The target is a bacterial four-helix bundle protein.

Target sequence: MHIKSHLTFQIIIKHTVGSQFVRAIDSISANIAEGFGRYNKKDKISFYRIARASSYESLDWLEKSKKRHIISAIEYEYIFKILKEMPREINSLIKYTNNNLKI

Starting nanobody, numbered sequentially along its chain: EVQLLESGGGLVQPGGSLRLSCAASGRTSGIYFNGWFRQAPGKGREFVATIEVATGRTYYGDSVKGRFTISRDNSKNTAYLQMNSLRAEDTAVYYCAAIYRPSGSGSGYELKEYWGQGTQVTVSS

This is the structural model for those sequences.
Amino acid sequence: MHIKSHLTFQIIIKHTVGSQFVRAIDSISANIAEGFGRYNKKDKISFYRIARASSYESLDWLEKSKKRHIISAIEYEYIFKILKEMPREINSLIKYTNNNLKI
Amino acid sequence: EVQLLESGGGLVQPGGSLRLSCAASGRTSGIYFNGWFRQAPGKGREFVATIEVATGRTYYGDSVKGRFTISRDNSKNTAYLQMNSLRAEDTAVYYCAAIYRPSGSGSGYELKEYWGQGTQVTVSS
Repeated sequence: MHIKSHLTFQIIIKHTVGSQFVRAIDSISANIAEGFGRYNKKDKISFYRIARASSYESLDWLEKSKKRHIISAIEYEYIFKILKEMPREINSLIKYTNNNLKI
Repeated sequence: EVQLLESGGGLVQPGGSLRLSCAASGRTSGIYFNGWFRQAPGKGREFVATIEVATGRTYYGDSVKGRFTISRDNSKNTAYLQMNSLRAEDTAVYYCAAIYRPSGSGSGYELKEYWGQGTQVTVSS
């Protein structure tokens, strides 16, 4: 029963990998929002650095999900287009914050 | 580039409601987060609320959670702050802000914070 065994394996992987993947993605936006809301640049940059780290973690989970056949090629391309520039974008926000805020 | 214009400020009685608008114009497709901040006389700037444009996910400062609601109409490129159960301590200049990617250097990865001019909210009997 290839279909039943495959589906059972997909459900198990999705529960473990999917949960960690979602947490990494949610951490990106949560830490950007937290940094955005902070008053001084040191606090802002600290949260943006956490967001940048989470963006790299999210890309790693995306590649693992593809290699493990948990997501389709269409799902991969959709998520990758969203994530692929995020580490560089967040890094630019860190640079902007450091260079353009005094406090 | 993007321009942010706040409106809807004014005088309101305690316990009343007010809705602020932040209209974005120009290259609005680069806005990732819209936010509201406020500054009362003699105090530092305080975070009020932010919304992530792509997901609609919202975040609130502790002093306004449960009373204020941020939302966005993507077709109008306008963020809103619905303020209910207003108190005297909500009196402040309210600033709209955004994290956005300016059109650019050709790379498309630069993000900046951009700020409106502010609108006055006064809660007074």

No binding measurements support what follows; every structure and outcome is a computed prediction.

## Design 1

What does Y32V+L111F do to the starting nanobody?

Prediction: It scores below the start. Y32 in CDR1 hydrogen-bonds to target E89, which a valine side chain cannot do, while L111 in CDR3 packs against target E89 and L93. The variant has no reliable pose, and either mutation could be responsible.

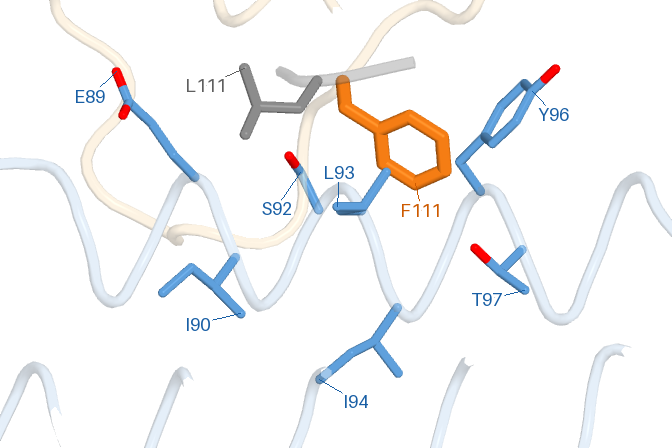
L111F overlaid on the earlier pose near target E89, S92 and L93, with the old side chain gray, the new orange and target residues blue. The close-ups each come from a single predicted structure, whose polar contacts are dashed; some don't hold up in repeat predictions, and the text doesn't count them.

## Design 2

How does G35D+R101K+E113A compare?

Prediction: Binding is predicted to be weaker, and the pose is uncertain. Alanine cannot keep the salt bridge from CDR3's E113 to target K44, or its hydrogen bond to target Y48. Lysine retains the charge R101 pairs with target E89, while G35D adds charge near target F36.

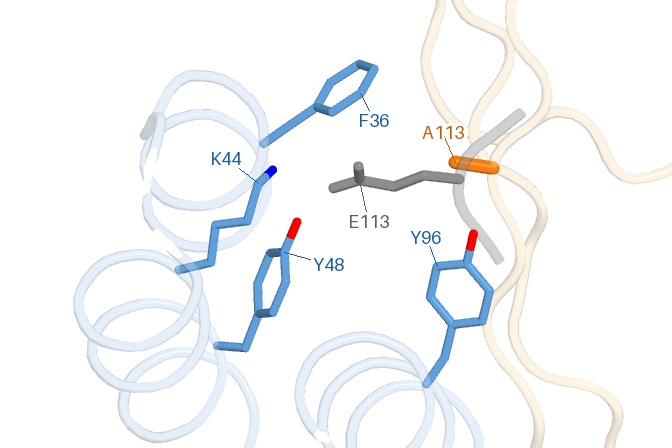
E113A overlaid on the earlier pose, with target F36, K44, Y48 and Y96.

## Design 3

What follows from Y59N+Y109R?

Prediction: The design scores far below the start, without a dependable pose. Y59 in CDR2 covers target A30 and A33, and Y109 in CDR3 lies against target R88, E89 and S92. Losing either ring may cost packing.

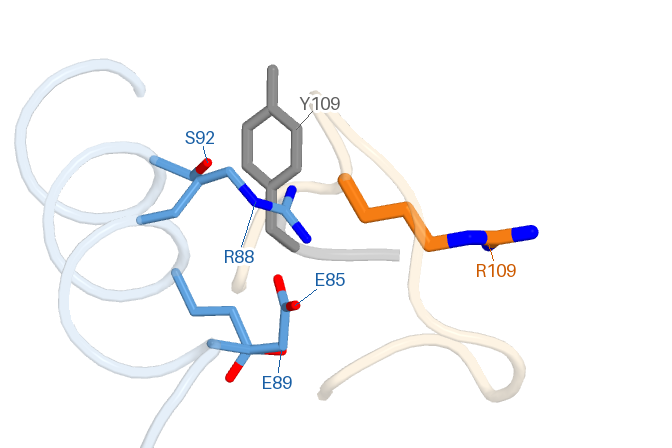
Y109R beside target E85, R88, E89 and S92.

## Design 4

Where does G35E+A98E+L111Y land?

Prediction: Far below the start. Binder G35 and A98 only graze target F36, and glutamates could bring crowding and charge to that nonpolar ring. Tyrosine also enlarges the side chain facing target L93. With no trustworthy pose, these remain inferences.

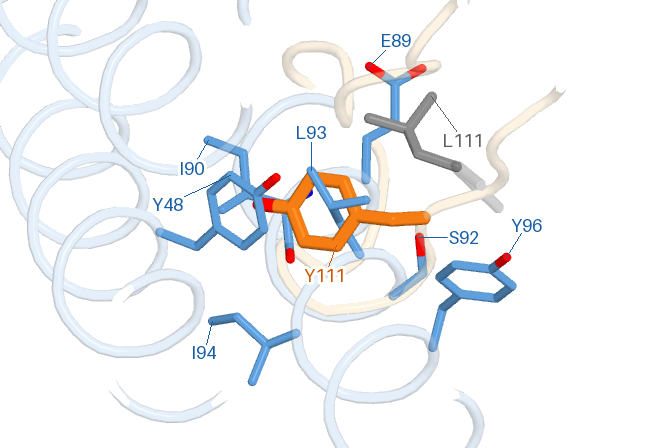
L111Y overlaid on the earlier pose near target E89, S92 and L93.

## Design 5

What happens with S103P+S107G+K112V, all in CDR3?

Prediction: It is predicted to bind more tightly and becomes the working design. Valine packs against target Y96 as lysine did, and binder E110 gains contact with target S92. Positions 103 and 107 make no lasting contact before or after, so loop shape may contribute.

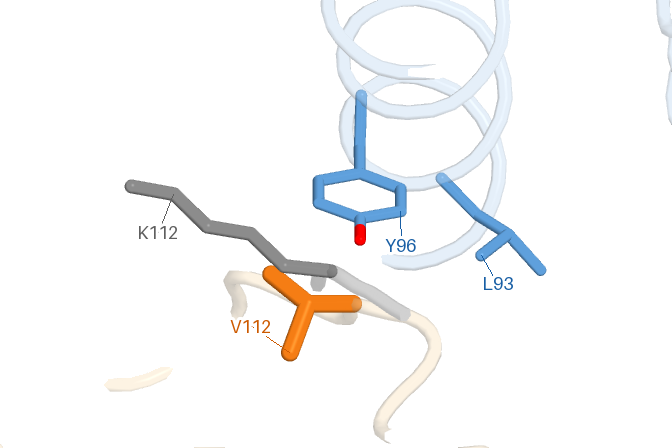
K112V with target L93 and Y96.

## Design 6

How does G35Y+E113D fare?

Prediction: It scores far below the working design, and its placement is unresolved. Aspartate keeps E113's charge but may be too short to reach target K44 and Y48. Tyrosine could also crowd the space near target F36.

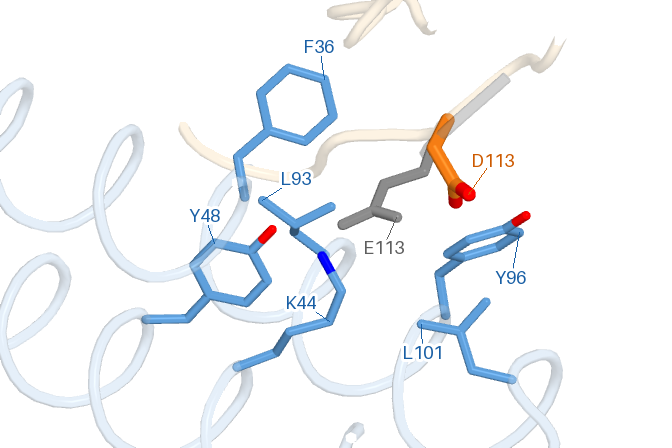
E113D overlaid on the earlier pose, with target F36, K44, Y48 and Y96.

## Design 7

What about Y32D+N34T+E113Y?

Prediction: Much weaker binding is expected, with no credible pose. Y32D puts a negative charge where tyrosine met the negative target E89, and E113Y removes the charge paired with target K44. Binder N34 only brushes target F36.

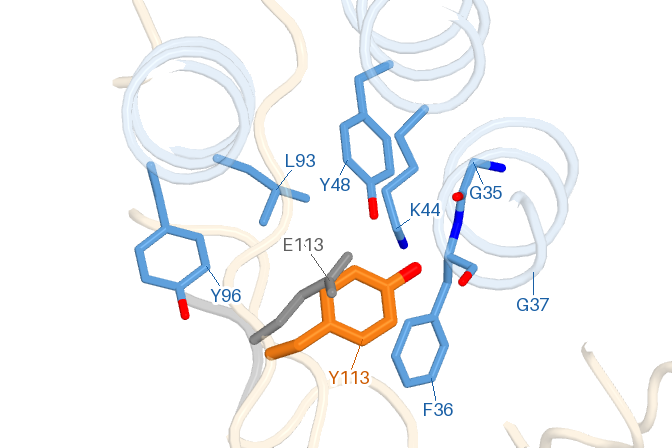
E113Y overlaid on the earlier pose near target F36, K44, Y48 and Y96.

## Design 8

What is the effect of Y32L+P102S?

Prediction: The pair scores far above the working design and replaces it. Leucine gives up Y32's hydrogen bond and packing with target E89, against which binder R101 and Y109 now pack. Y109 loses its packing on target R88 and its backbone hydrogen bond to target S92. Position 102 in CDR3 makes no steady contact either way. These shifts do not readily explain so large a gain.

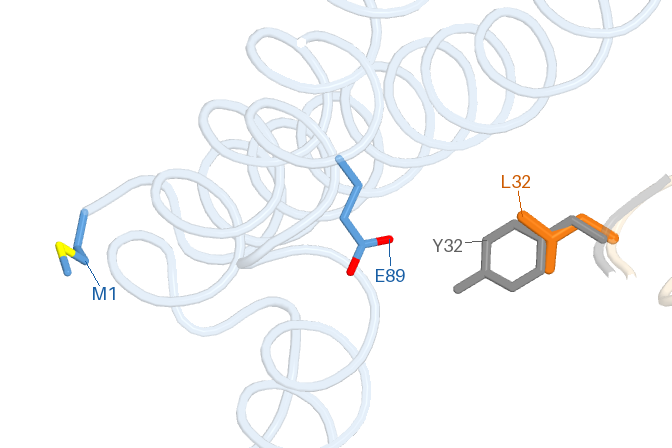
Y32L with target M1 and E89.

## Design 9

How does G35V+I99V+L111F turn out?

Prediction: It is predicted to bind much more weakly and lacks a reliable pose. Valine trims CDR3's I99, which rests on target F36, while positions 35 and 111 grow. Any of these could spoil the fit around target F36 and L93.

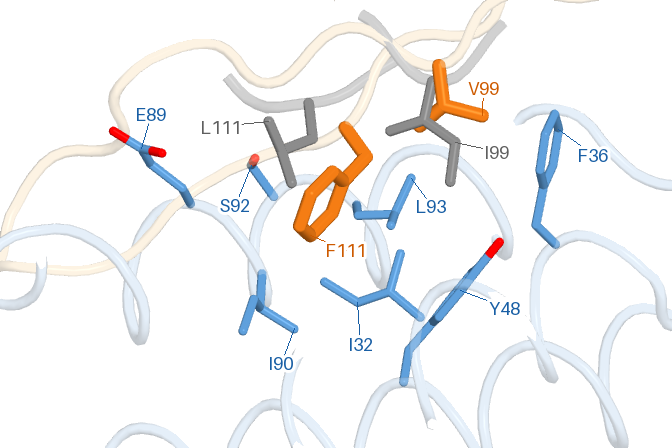
L111F and I99V overlaid on the earlier pose near target F36, E89 and L93.

## Design 10

What comes of A98L+L111I+E113D?

Prediction: It scores far below the working design, with its pose in doubt. The shorter acid at 113 may again fall short of target K44. However, A98L adds bulk near target F36 and L111I shifts the branch facing target L93, so the cause is not isolated.

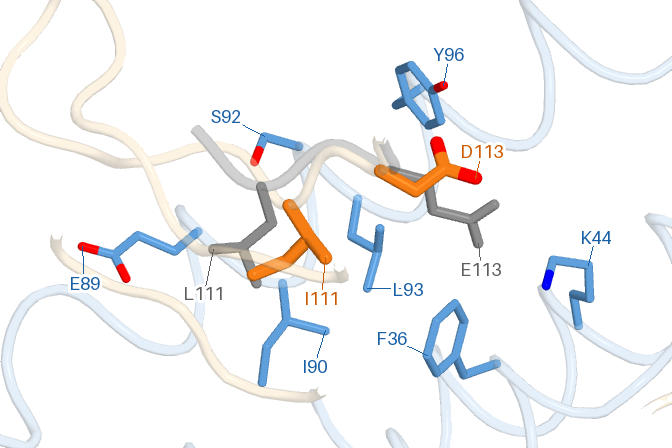
E113D and L111I overlaid on the earlier pose near target F36, K44, E89 and L93.

## Design 11

Where does R57I+A97P stand?

Prediction: Far below the working design. R57 in CDR2 lightly touches target D26 and S29, whereas isoleucine makes no lasting contact. Proline packs against target F36 as A97 did. The contacts explain little, though proline may strain the strand entering CDR3, and a positive charge near target D26 may matter.

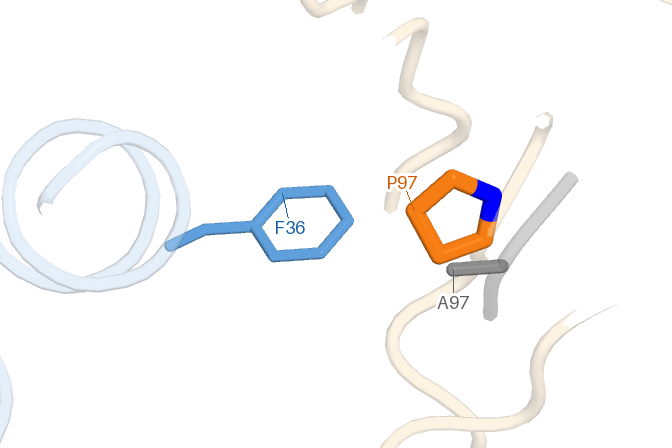
A97P beside target F36.

## Design 12

What does F33L+G35I do?

Prediction: Binding is predicted to be far weaker, and no clear pose emerges. F33 in CDR1 spans target S29, I32, A33 and F36, a patch leucine may cover less fully. Isoleucine at 35 could also crowd target F36.

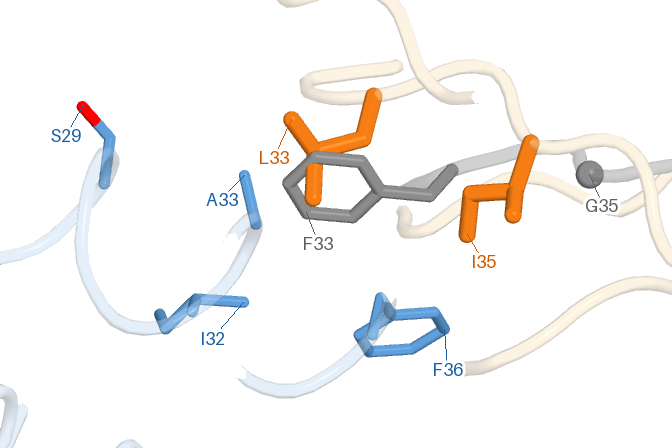
F33L and G35I with target S29, I32, A33 and F36.

## Design 13

How does A97M+I99S+Y109S compare?

Prediction: It scores far below the working design, with no settled pose. Binder A97 and I99 both press on target F36; methionine may overfill one site while serine leaves a polar gap at the other. Y109S also removes the ring packed against target E89.

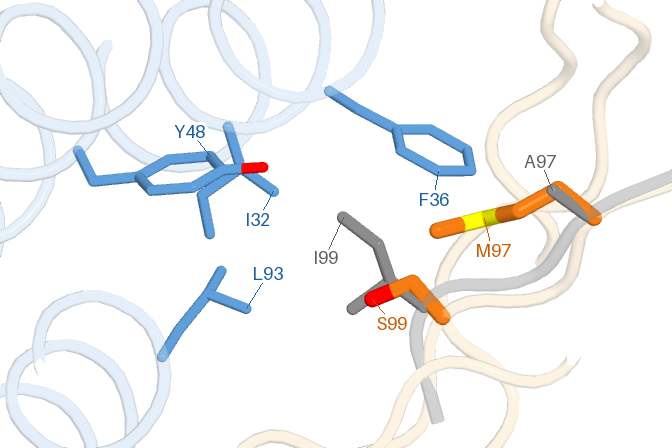
I99S and A97M overlaid on the earlier pose, with target I32, F36, Y48 and L93.

## Design 14

What happens with N34W+Y59W?

Prediction: Tighter binding is predicted, and this becomes the working design. W59 covers target A30 and A33 as tyrosine did, and its broader ring may suit the flat surface these small residues leave. W34, like asparagine, only skims target F36. Neither mutation can be credited alone.

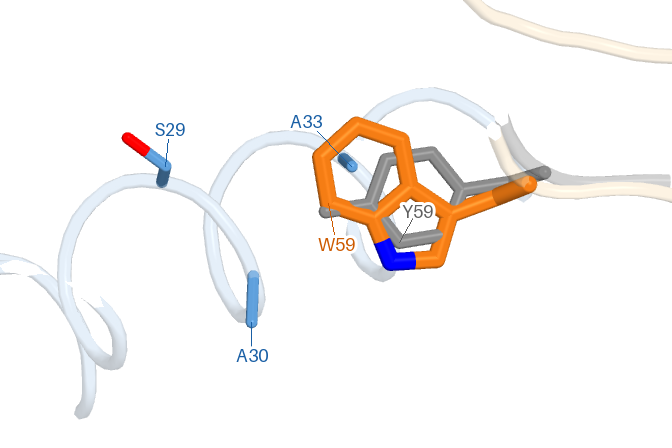
Y59W with target S29, A30 and A33.

## Design 15

And G108L+L111I, both in CDR3?

Prediction: It scores about level with the working design, which stays unchanged. L108 packs against target R88, which glycine only grazed. I111 keeps leucine's packing on target E89 and L93 and its backbone hydrogen bond to target S92. This tolerance suggests that the other mutations drove the loss in design 10, although the background differs.

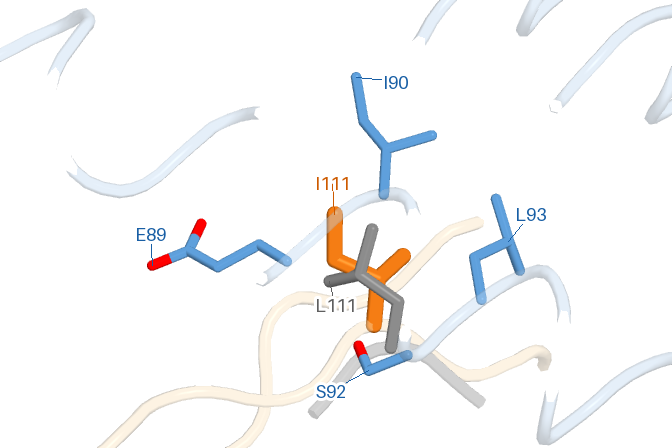
L111I with target E89, I90, S92 and L93.

## Design 16

What results from G35R+I99L?

Prediction: It is predicted to bind far more weakly, and its pose is unreliable. Arginine brings a long, charged side chain near target F36, and leucine reshapes I99, which packs against target F36 and L93. Either could disturb that hydrophobic patch.

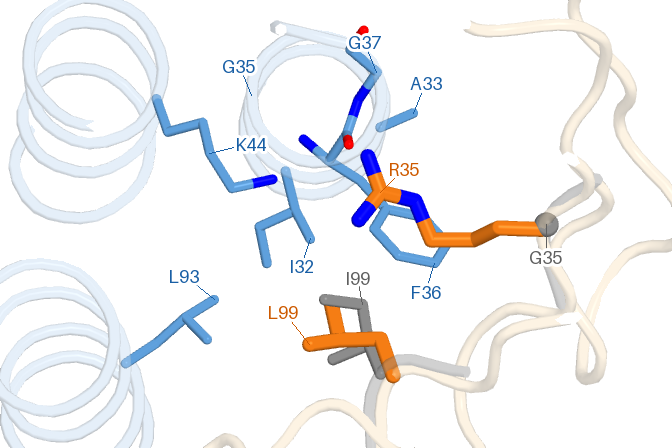
G35R and I99L overlaid on the earlier pose near target F36, K44 and L93.

## What the target wants

Design 14 is the best overall. It carries Y32L+N34W+Y59W+P102S+S103P+S107G+K112V and scores far above the start, with a confidently modelled interface.

Final sequence: EVQLLESGGGLVQPGGSLRLSCAASGRTSGILFWGWFRQAPGKGREFVATIEVATGRTWYGDSVKGRFTISRDNSKNTAYLQMNSLRAEDTAVYYCAAIYRSPGSGGGYELVEYWGQGTQVTVSS

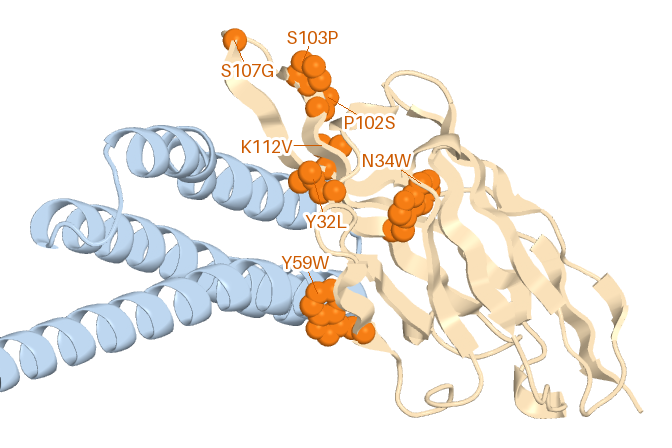
The final complex, with the target pale blue, the binder pale orange and side chains that differ from the start as orange spheres.

The predictions favor a close, largely nonpolar fit around target F36, supplied by binder F33, F37, T50, A97 and I99. Nearby, a broad aromatic at binder 59 suits target A30 and A33, while framework F47 and R45 meet target G37 and Y39. In CDR3, leucine or isoleucine at 111 fits against target L93, Y109 packs on target E89, and V112 rests on target Y96.

The favored polar partners are glutamate at binder 113, reaching target K44 and Y48, and arginine at 101, pairing with target E89. Binder E52 hydrogen-bonds to target S29, and R57 to the backbone of target D26. A hydrogen bond from binder 32 appears dispensable.

The predictions argue against replacing binder G35, I99 or E113, enlarging A97 or A98, putting an aromatic at 111, or removing the rings at 33, 59 and 109. Every design that did so scores lower, but each carries several mutations, so these are patterns rather than isolated effects.